# Designing a nanobody against a Paenibacillus YolD-like protein

The site on this Paenibacillus YolD-like family protein posed a mixed chemical problem. Its largely helical surface set greasy side chains beside charged and polar ones, so a binder had to cover the former without stranding the latter. All structures and binding effects here were predicted by computation, and none was measured.

Target sequence: MVSQIEKSKLDRPSLNETKYEEIIRTMGVAIFNELLVEVSIWSDYGLQKMIGKIPKVSPVTKQIQVENDKEYAWIGIEDIMDIILQ

Starting nanobody: QVQLQESGGGLVQAGGSLRLTCALSERLDDNTIMGWFRQPPGKEREFVASLDLGTRRTHYTDSVKGRFTISRDNAENTLYLQMNSLKTEDTAVYYCAALKLLIRRGVPVYMYWGQGTQVTVSS

Backbone model:
């Protein structure tokens, strides 16, 4: 029987209001101007980063689509810990 | 909800000029990015120009730089796109758009679209 690897879930870091405002504004600028960003994404196994543009937003599911030449991902806005214009 | 209505489209000869107007149903605050997109025949909608109401910074897609100018009036209820030196490839339906930045946690980004106005540039 294959043993199940124990899943270790890290606690989500808390964002202060100033950082959250900065992320949302940078996101808006990147979406509207079609700019490349590096998005820092919280996951169960820690922080991940993806570089891409943001071609789509889903307000209903509260997600953004980040896309580059190789792939795309739908990312929950609440999981975004940073966005940096490239 | 914010309602956007474009006007000023039409038929124009290449090299000519048009001014597009976007009337807003309400005054938008500094947490808003406004701009113009276009949809050429048989193509997907594409970014043209933007104006960040908070920072007052503008951005243009490369194909329109130096020819198009985005602006707003002092009342801040009207957005303009001045289009000069028009080319046949500028033929498209032009859309006004607003991206509201909802800083409070929950739904941080809302996009609003106008109905579109046709611009046709003849050779």
């Amino acid at each position: 029987m294959v043993s199940q690897i124990e899943k270790s879930k890290l606690d989500r870091p808390s964002l202060n209001e100033t950082k959250y405002e900065e992320i949302i504004r940078t996101m808006g600028v990147a979406i509207f101007n079609e700019l490349l960003v590096e998005v820092s994404i919280w996951s169960d196994y820690g922080l991940q980063k993806m570089i891409g543009k943001i071609p789509k937003v889903s307000p209903v599911t509260k997600q953004i689509q980040v896309e580059n030449d190789k792939e795309y991902a739908w990312i929950g806005i609440e999981d975004i810990m940073d966005i940096i214009l490239q | 909800q914010v309602q956007l209505q474009e006007s000023g489209g039409g038929l124009v000869q290449a090299g000519g000029s048009l001014r597009l107007t976007c009337a807003l149903s309400e005054r938008l605050d500094d947490n808003t990015i406004m701009g113009w997109f276009r949809q050429p025949p048989g193509k997907e909608r594409e970014f043209v120009a933007s104006l960040d109401l908070g920072t007052r910074r503008t951005h243009y897609t490369d194909s329109v730089k130096g020819r198009f100018t985005i602006s707003r009036d002092n009342a801040e209820n009207t957005l303009y796109l001045q289009m000069n030196s028009l080319k046949t490839e500028d033929t498209a339906v032009y859309y006004c758009a607003a991206l509201k930045l909802l800083i409070r946690r929950g739904v941080p980004v809302y996009m609003y679209w106008g109905q579109g106005t046709q611009v046709t540039v003849s050779s």

Numbering runs sequentially along each chain, without an antibody scheme. Every swap was made in the binder, on the best design so far.

## 1. Gly54Tyr

Gly54, in CDR2, only grazed target Arg25. It would seem that Gly54Tyr left predicted affinity much higher, and it was kept. The tyrosine packed against Arg25, while binder Asp30 lost its backbone hydrogen bond to that arginine and binder Asp52 its salt bridge. Ring packing apparently outweighed both.

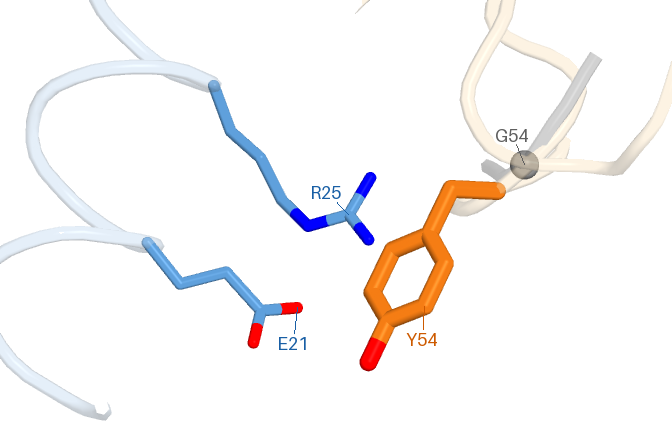
Gly54Tyr by target Glu21 and Arg25, with the old residue gray, the new one orange and the target blue. Each close-up shows one of several predicted models, with close polar atoms joined by dashes; the text follows the consensus of the predictions, so the two can differ.

## 2. Met34Leu/Ile103Leu/Val109Phe

Met34 (CDR1) brushed target Phe32. In CDR3, Ile103 lay against target Glu21 and Ile24, and Val109 grazed target Val57. This mutant was predicted to be better able to bind, and all three swaps were kept. Leu34 stayed peripheral, Leu103 added target Arg25, and Phe109 covered target Met27, Ile31 and Val57, though binder Leu99 lost Ile31. Broader hydrophobic coverage may explain the shared gain.

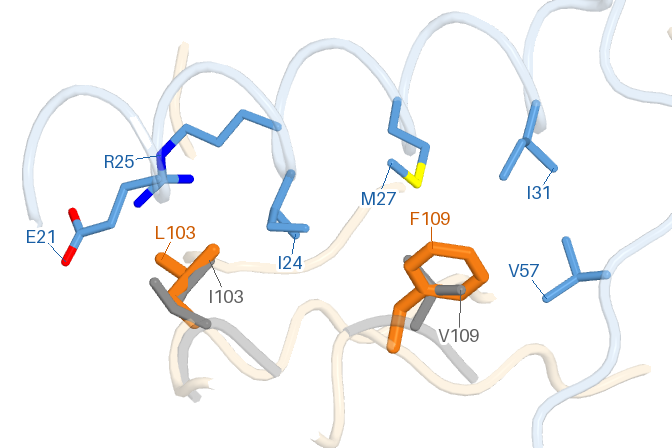
Ile103Leu and Val109Phe with target Glu21, Ile24, Arg25, Met27, Ile31 and Val57.

## 3. Leu34Tyr

Leu34 had scant contact with target Phe32. Computed binding strength seemed about level with the best design so far, which stayed unchanged. Tyr34 was equally remote, and contacts gained and lost in CDR3 perhaps cancelled out.

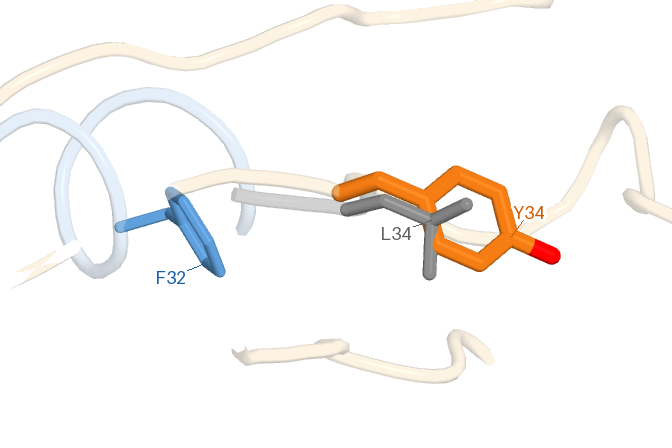
Leu34Tyr near target Phe32.

## 4. Ser50Leu/Arg105Lys

Ser50 (CDR2) touched target Phe32 and hydrogen-bonded to target Asn33. Arg105 (CDR3) met three target residues: Leu15 by a backbone hydrogen bond, Glu17 by a salt bridge and Tyr20 by packing. The pair gave a binder expected to grip far less firmly, and was dropped. No reliable pose emerged. Leucine could not supply serine's hydrogen bond, though either swap might have been responsible.

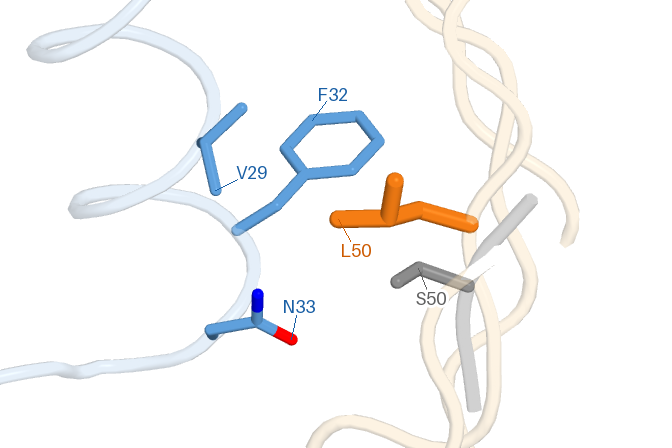
Ser50Leu by target Val29, Phe32 and Asn33.

## 5. Ser50Asn/Phe109Asn

Ser50 contacted target Phe32 and Asn33, while Phe109 covered target Met27, Ile31 and Val57. The swaps appeared to leave predicted affinity much lower and were discarded. The binder's placement became uncertain. Asparagine may have been too large at 50, too polar at 109, or both.

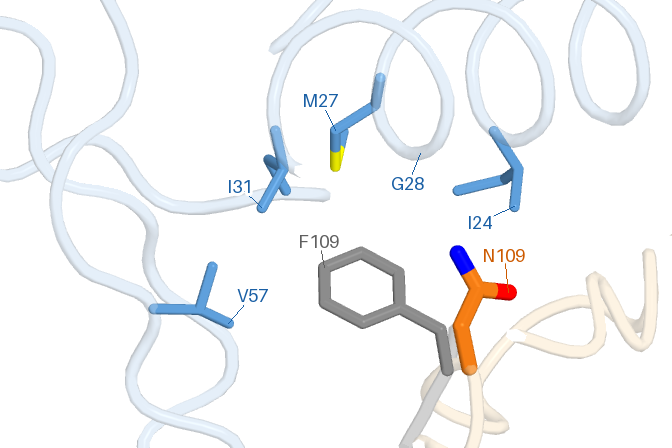
Phe109Asn with target Ile24, Met27, Gly28, Ile31 and Val57.

## 6. Ile33Tyr/Asp52Leu/Gly106Ile

Ile33 (CDR1) rested on target Gly28, Val29 and Phe32. Asp52 skimmed target Val29, and Gly106 (CDR3) skimmed target Tyr20 and Lys62. The mutant was modelled as far less able to bind and was set aside. It had no dependable pose, so crowding by the bulkier residues was only a guess.

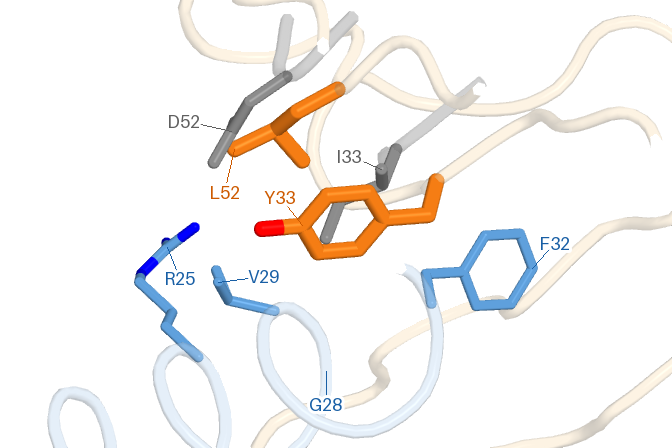
Ile33Tyr and Asp52Leu near target Arg25, Gly28, Val29 and Phe32.

## 7. Leu103Ser/Arg104Lys/Pro108Gln

In CDR3, Leu103 packed against target Glu21, Ile24 and Arg25, Arg104 grazed target Tyr20, and Pro108 sat on target Ile24 and Ile77. Predicted binding strength fell far below the best design so far, and the swaps were dropped. Ser103 and Lys104 held no lasting contact, and Gln108 merely brushed target Pro59. Binder Leu102 and Val107 moved onto Ile24, but probably could not replace the lost nonpolar packing.

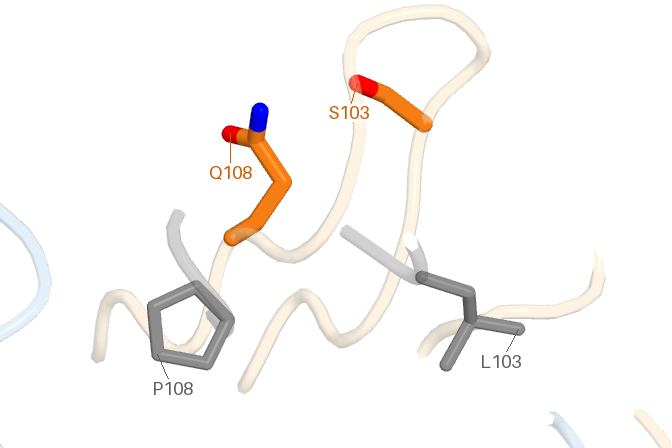
Leu103Ser and Pro108Gln, with the old binder laid onto the new pose and no target residue near enough to draw.

## 8. Leu99Phe/Val107Pro

In CDR3, Leu99 lay on target Gly28 and Phe32, and Val107 had no consistent partner. This pair yielded a binder expected to grip more firmly, and both swaps were carried forward. Phe99 added target Ile31, Pro107 met target Lys62, and binder Phe109 spread onto target Ile24 and Gly28. Binder Ile33 and Leu101 lost target Gly28 and Arg25, respectively. The ring may have filled space better while proline stiffened the loop.

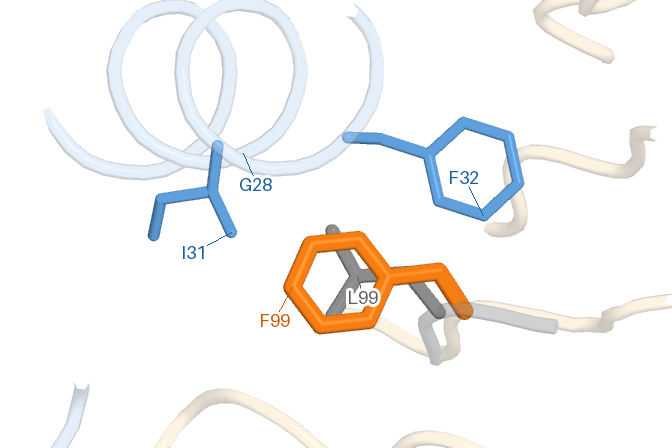
Leu99Phe with target Gly28, Ile31 and Phe32.

## 9. Gly35Lys

Gly35 (CDR1) lay just within reach of target Phe32. Gly35Lys seemed to leave computed affinity far lower and was not kept. The complex had no trustworthy pose. A long, charged side chain probably intruded on the space Phe32 occupied.

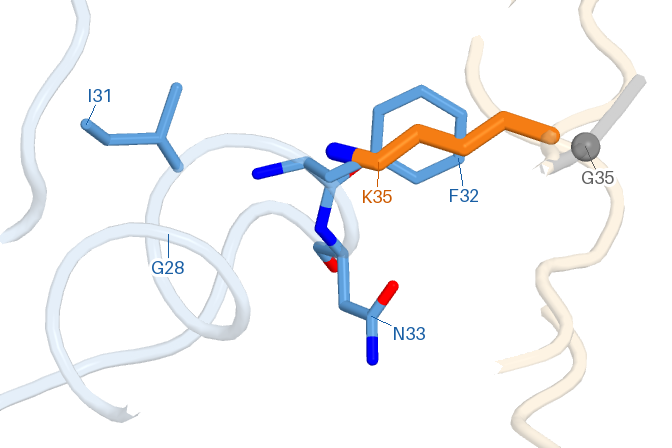
Gly35Lys laid onto the earlier design's pose, by target Gly28, Ile31, Phe32 and Asn33.

## 10. Leu34Phe/Gly106Met

Leu34 grazed target Phe32, and Gly106 grazed target Lys62. The mutant was predicted to be much less able to bind and was discarded. Phe34 remained marginal, while Met106 packed against target Lys62, Ile77 and Glu78, so the contacts did not explain the loss. Since position 34 had tolerated tyrosine, the loop may have needed glycine's flexibility at 106, but that swap was not tested alone.

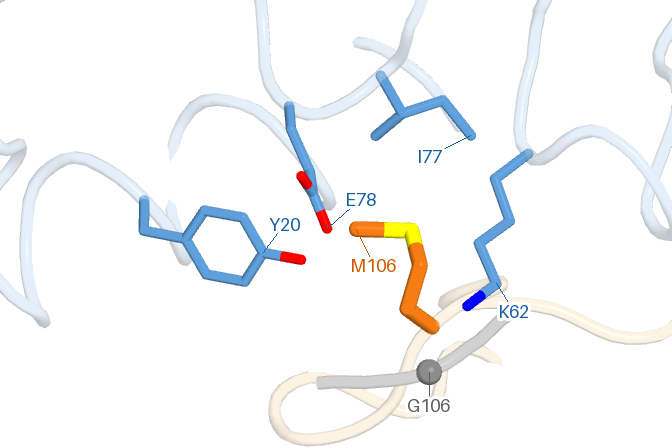
Gly106Met with target Tyr20, Lys62, Ile77 and Glu78.

## 11. Phe99Ile

Phe99 spanned target Gly28, Ile31 and Phe32. Modelled binding strength was far lower than for the best design so far, so phenylalanine stayed. Ile99 retained only Phe32, and binder Phe109 slipped off target Ile24 and Gly28, despite small gains elsewhere in CDR3. Branching next to the backbone, isoleucine probably lacked the reach of leucine or phenylalanine.

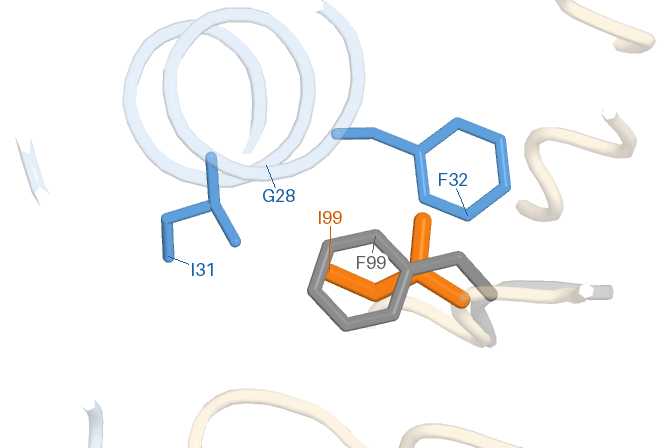
Phe99Ile with target Gly28, Ile31 and Phe32.

## 12. Asp52Tyr/Phe99Gly/Phe109Tyr

Asp52 skimmed target Val29, Phe99 covered target Gly28, Ile31 and Phe32, and Phe109 covered target Ile24, Met27, Gly28, Ile31 and Val57. The resulting binder was expected to grip far less firmly and was dropped. It found no clear pose. A cavity at 99, a buried hydroxyl at 109 or bulk at 52 could each have contributed.

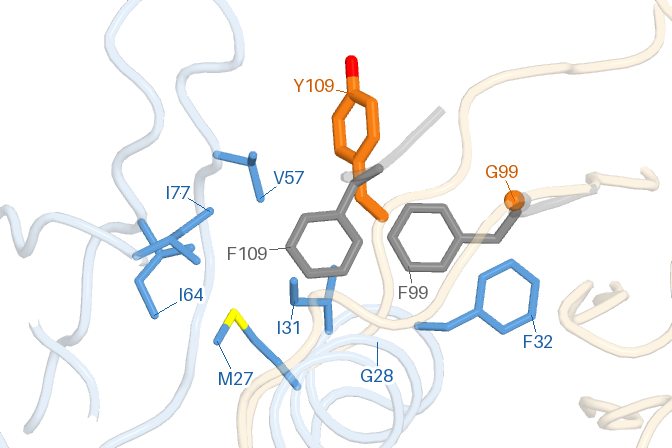
Phe99Gly and Phe109Tyr laid onto the earlier design's pose, near target Met27, Gly28, Ile31, Phe32 and Val57.

## 13. Ser50Leu

Ser50 sat against target Phe32 and hydrogen-bonded to target Asn33. On its own, Ser50Leu appeared to leave predicted affinity much lower, and serine stayed. Again no reliable pose formed, so this swap could have sufficed to explain mutant 4. Together with the asparagine mutant, it suggested a tight space suited to a small hydroxyl group.

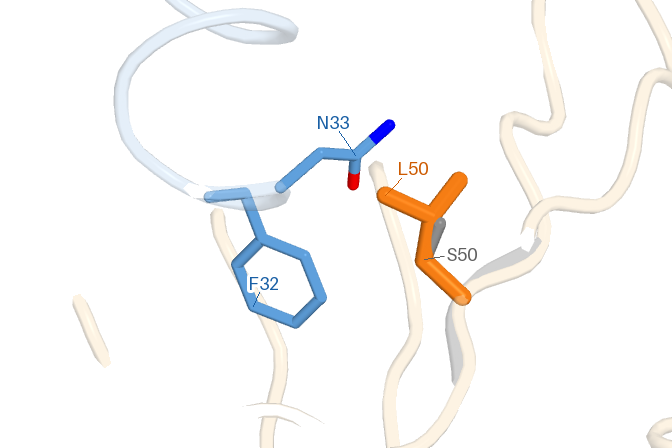
Ser50Leu laid onto the earlier design's pose, by target Phe32 and Asn33.

## 14. Pro108Val

Pro108 rested on target Ile24 and Ile77. The mutant was computed to be far less able to bind and was set aside. Val108 kept no stable contact, and binder Phe109 lost target Gly28, although binder Arg104 gained a backbone hydrogen bond to target Tyr20. Valine is also nonpolar, so proline's shape and backbone constraint probably mattered.

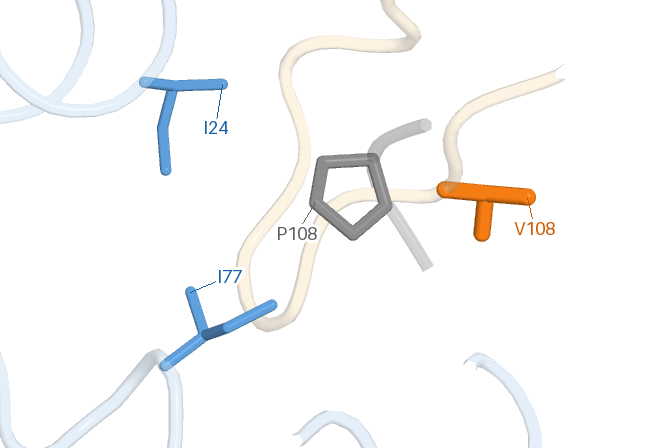
Pro108Val with target Ile24 and Ile77.

## 15. Tyr54Gly/Pro107Val/Phe109Thr

Tyr54 packed against target Arg25, Pro107 against target Lys62, and Phe109 across the patch around target Met27 and Ile31. Predicted binding strength was far below the best design so far, and the swaps were dropped. Gly54 only grazed Arg25, Val107 touched Lys62 and target Ile77, and Thr109 kept only target Val57. Binder Asp30 and Asp52 regained their bonds to Arg25, which apparently could not offset losing two aromatic rings.

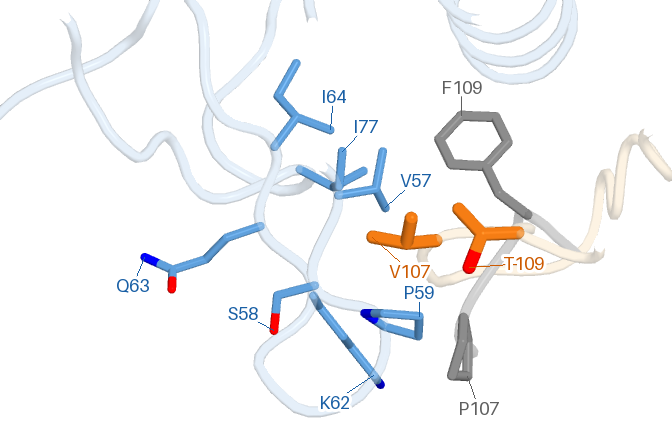
Pro107Val and Phe109Thr near target Val57, Pro59, Lys62, Ile64 and Ile77.

## 16. Gly35Asp/Leu102Val

Gly35 brushed target Phe32, and Leu102 (CDR3) brushed target Ile24. The pair yielded a binder expected to grip much less firmly, and was discarded. Its pose was unresolved. As with lysine, charge and bulk beside Phe32 were plausible causes, though Leu102Val could not be excluded.

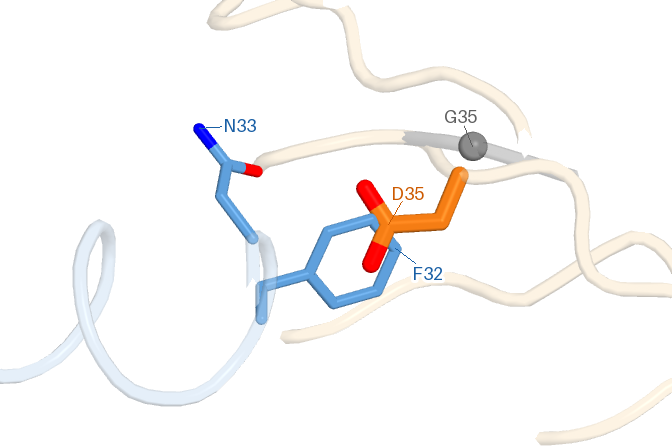
Gly35Asp laid onto the earlier design's pose, by target Phe32 and Asn33.

## What the predictions favored

Mutant 8 was the best overall, carrying Met34Leu/Gly54Tyr/Leu99Phe/Ile103Leu/Val107Pro/Val109Phe. It was predicted to bind far better than the starting nanobody, with a confidently modelled interface.

Final sequence: QVQLQESGGGLVQAGGSLRLTCALSERLDDNTILGWFRQPPGKEREFVASLDLYTRRTHYTDSVKGRFTISRDNAENTLYLQMNSLKTEDTAVYYCAAFKLLLRRGPPFYMYWGQGTQVTVSS

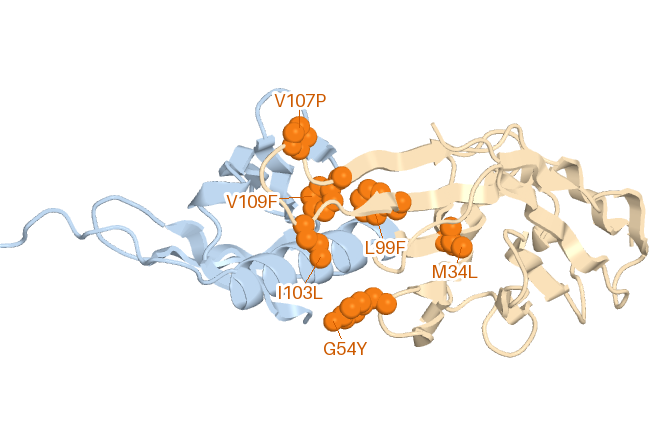
The final complex, with the target pale blue, the binder pale orange and side chains that differ from the start as orange spheres.

The predictions favored enclosing target Phe32 with binder Ile33, Phe37, Phe47, Ala97, Phe99 and Met111. Beside it, they favored small residues: glycine at binder position 35, and serine at 50 to hydrogen-bond with target Asn33.

Along the target's hydrophobic stretch from Ile24 to Ile31, the preferred binder residues were Phe99, Pro108 and Phe109, with Leu103 and Pro107 alongside, though Leu103, Pro107 and Phe109 were never tested singly. Target Arg25 was best met by the ring of binder Tyr54, even at the cost of a salt bridge. Binder position 34 accepted leucine or tyrosine.

The changes to avoid were charge or bulk at binder position 35, larger residues at 50, isoleucine at 99 and loss of proline at 108. Less certainly, the predictions also disfavored polar residues at 103 or 109 and replacing Gly106.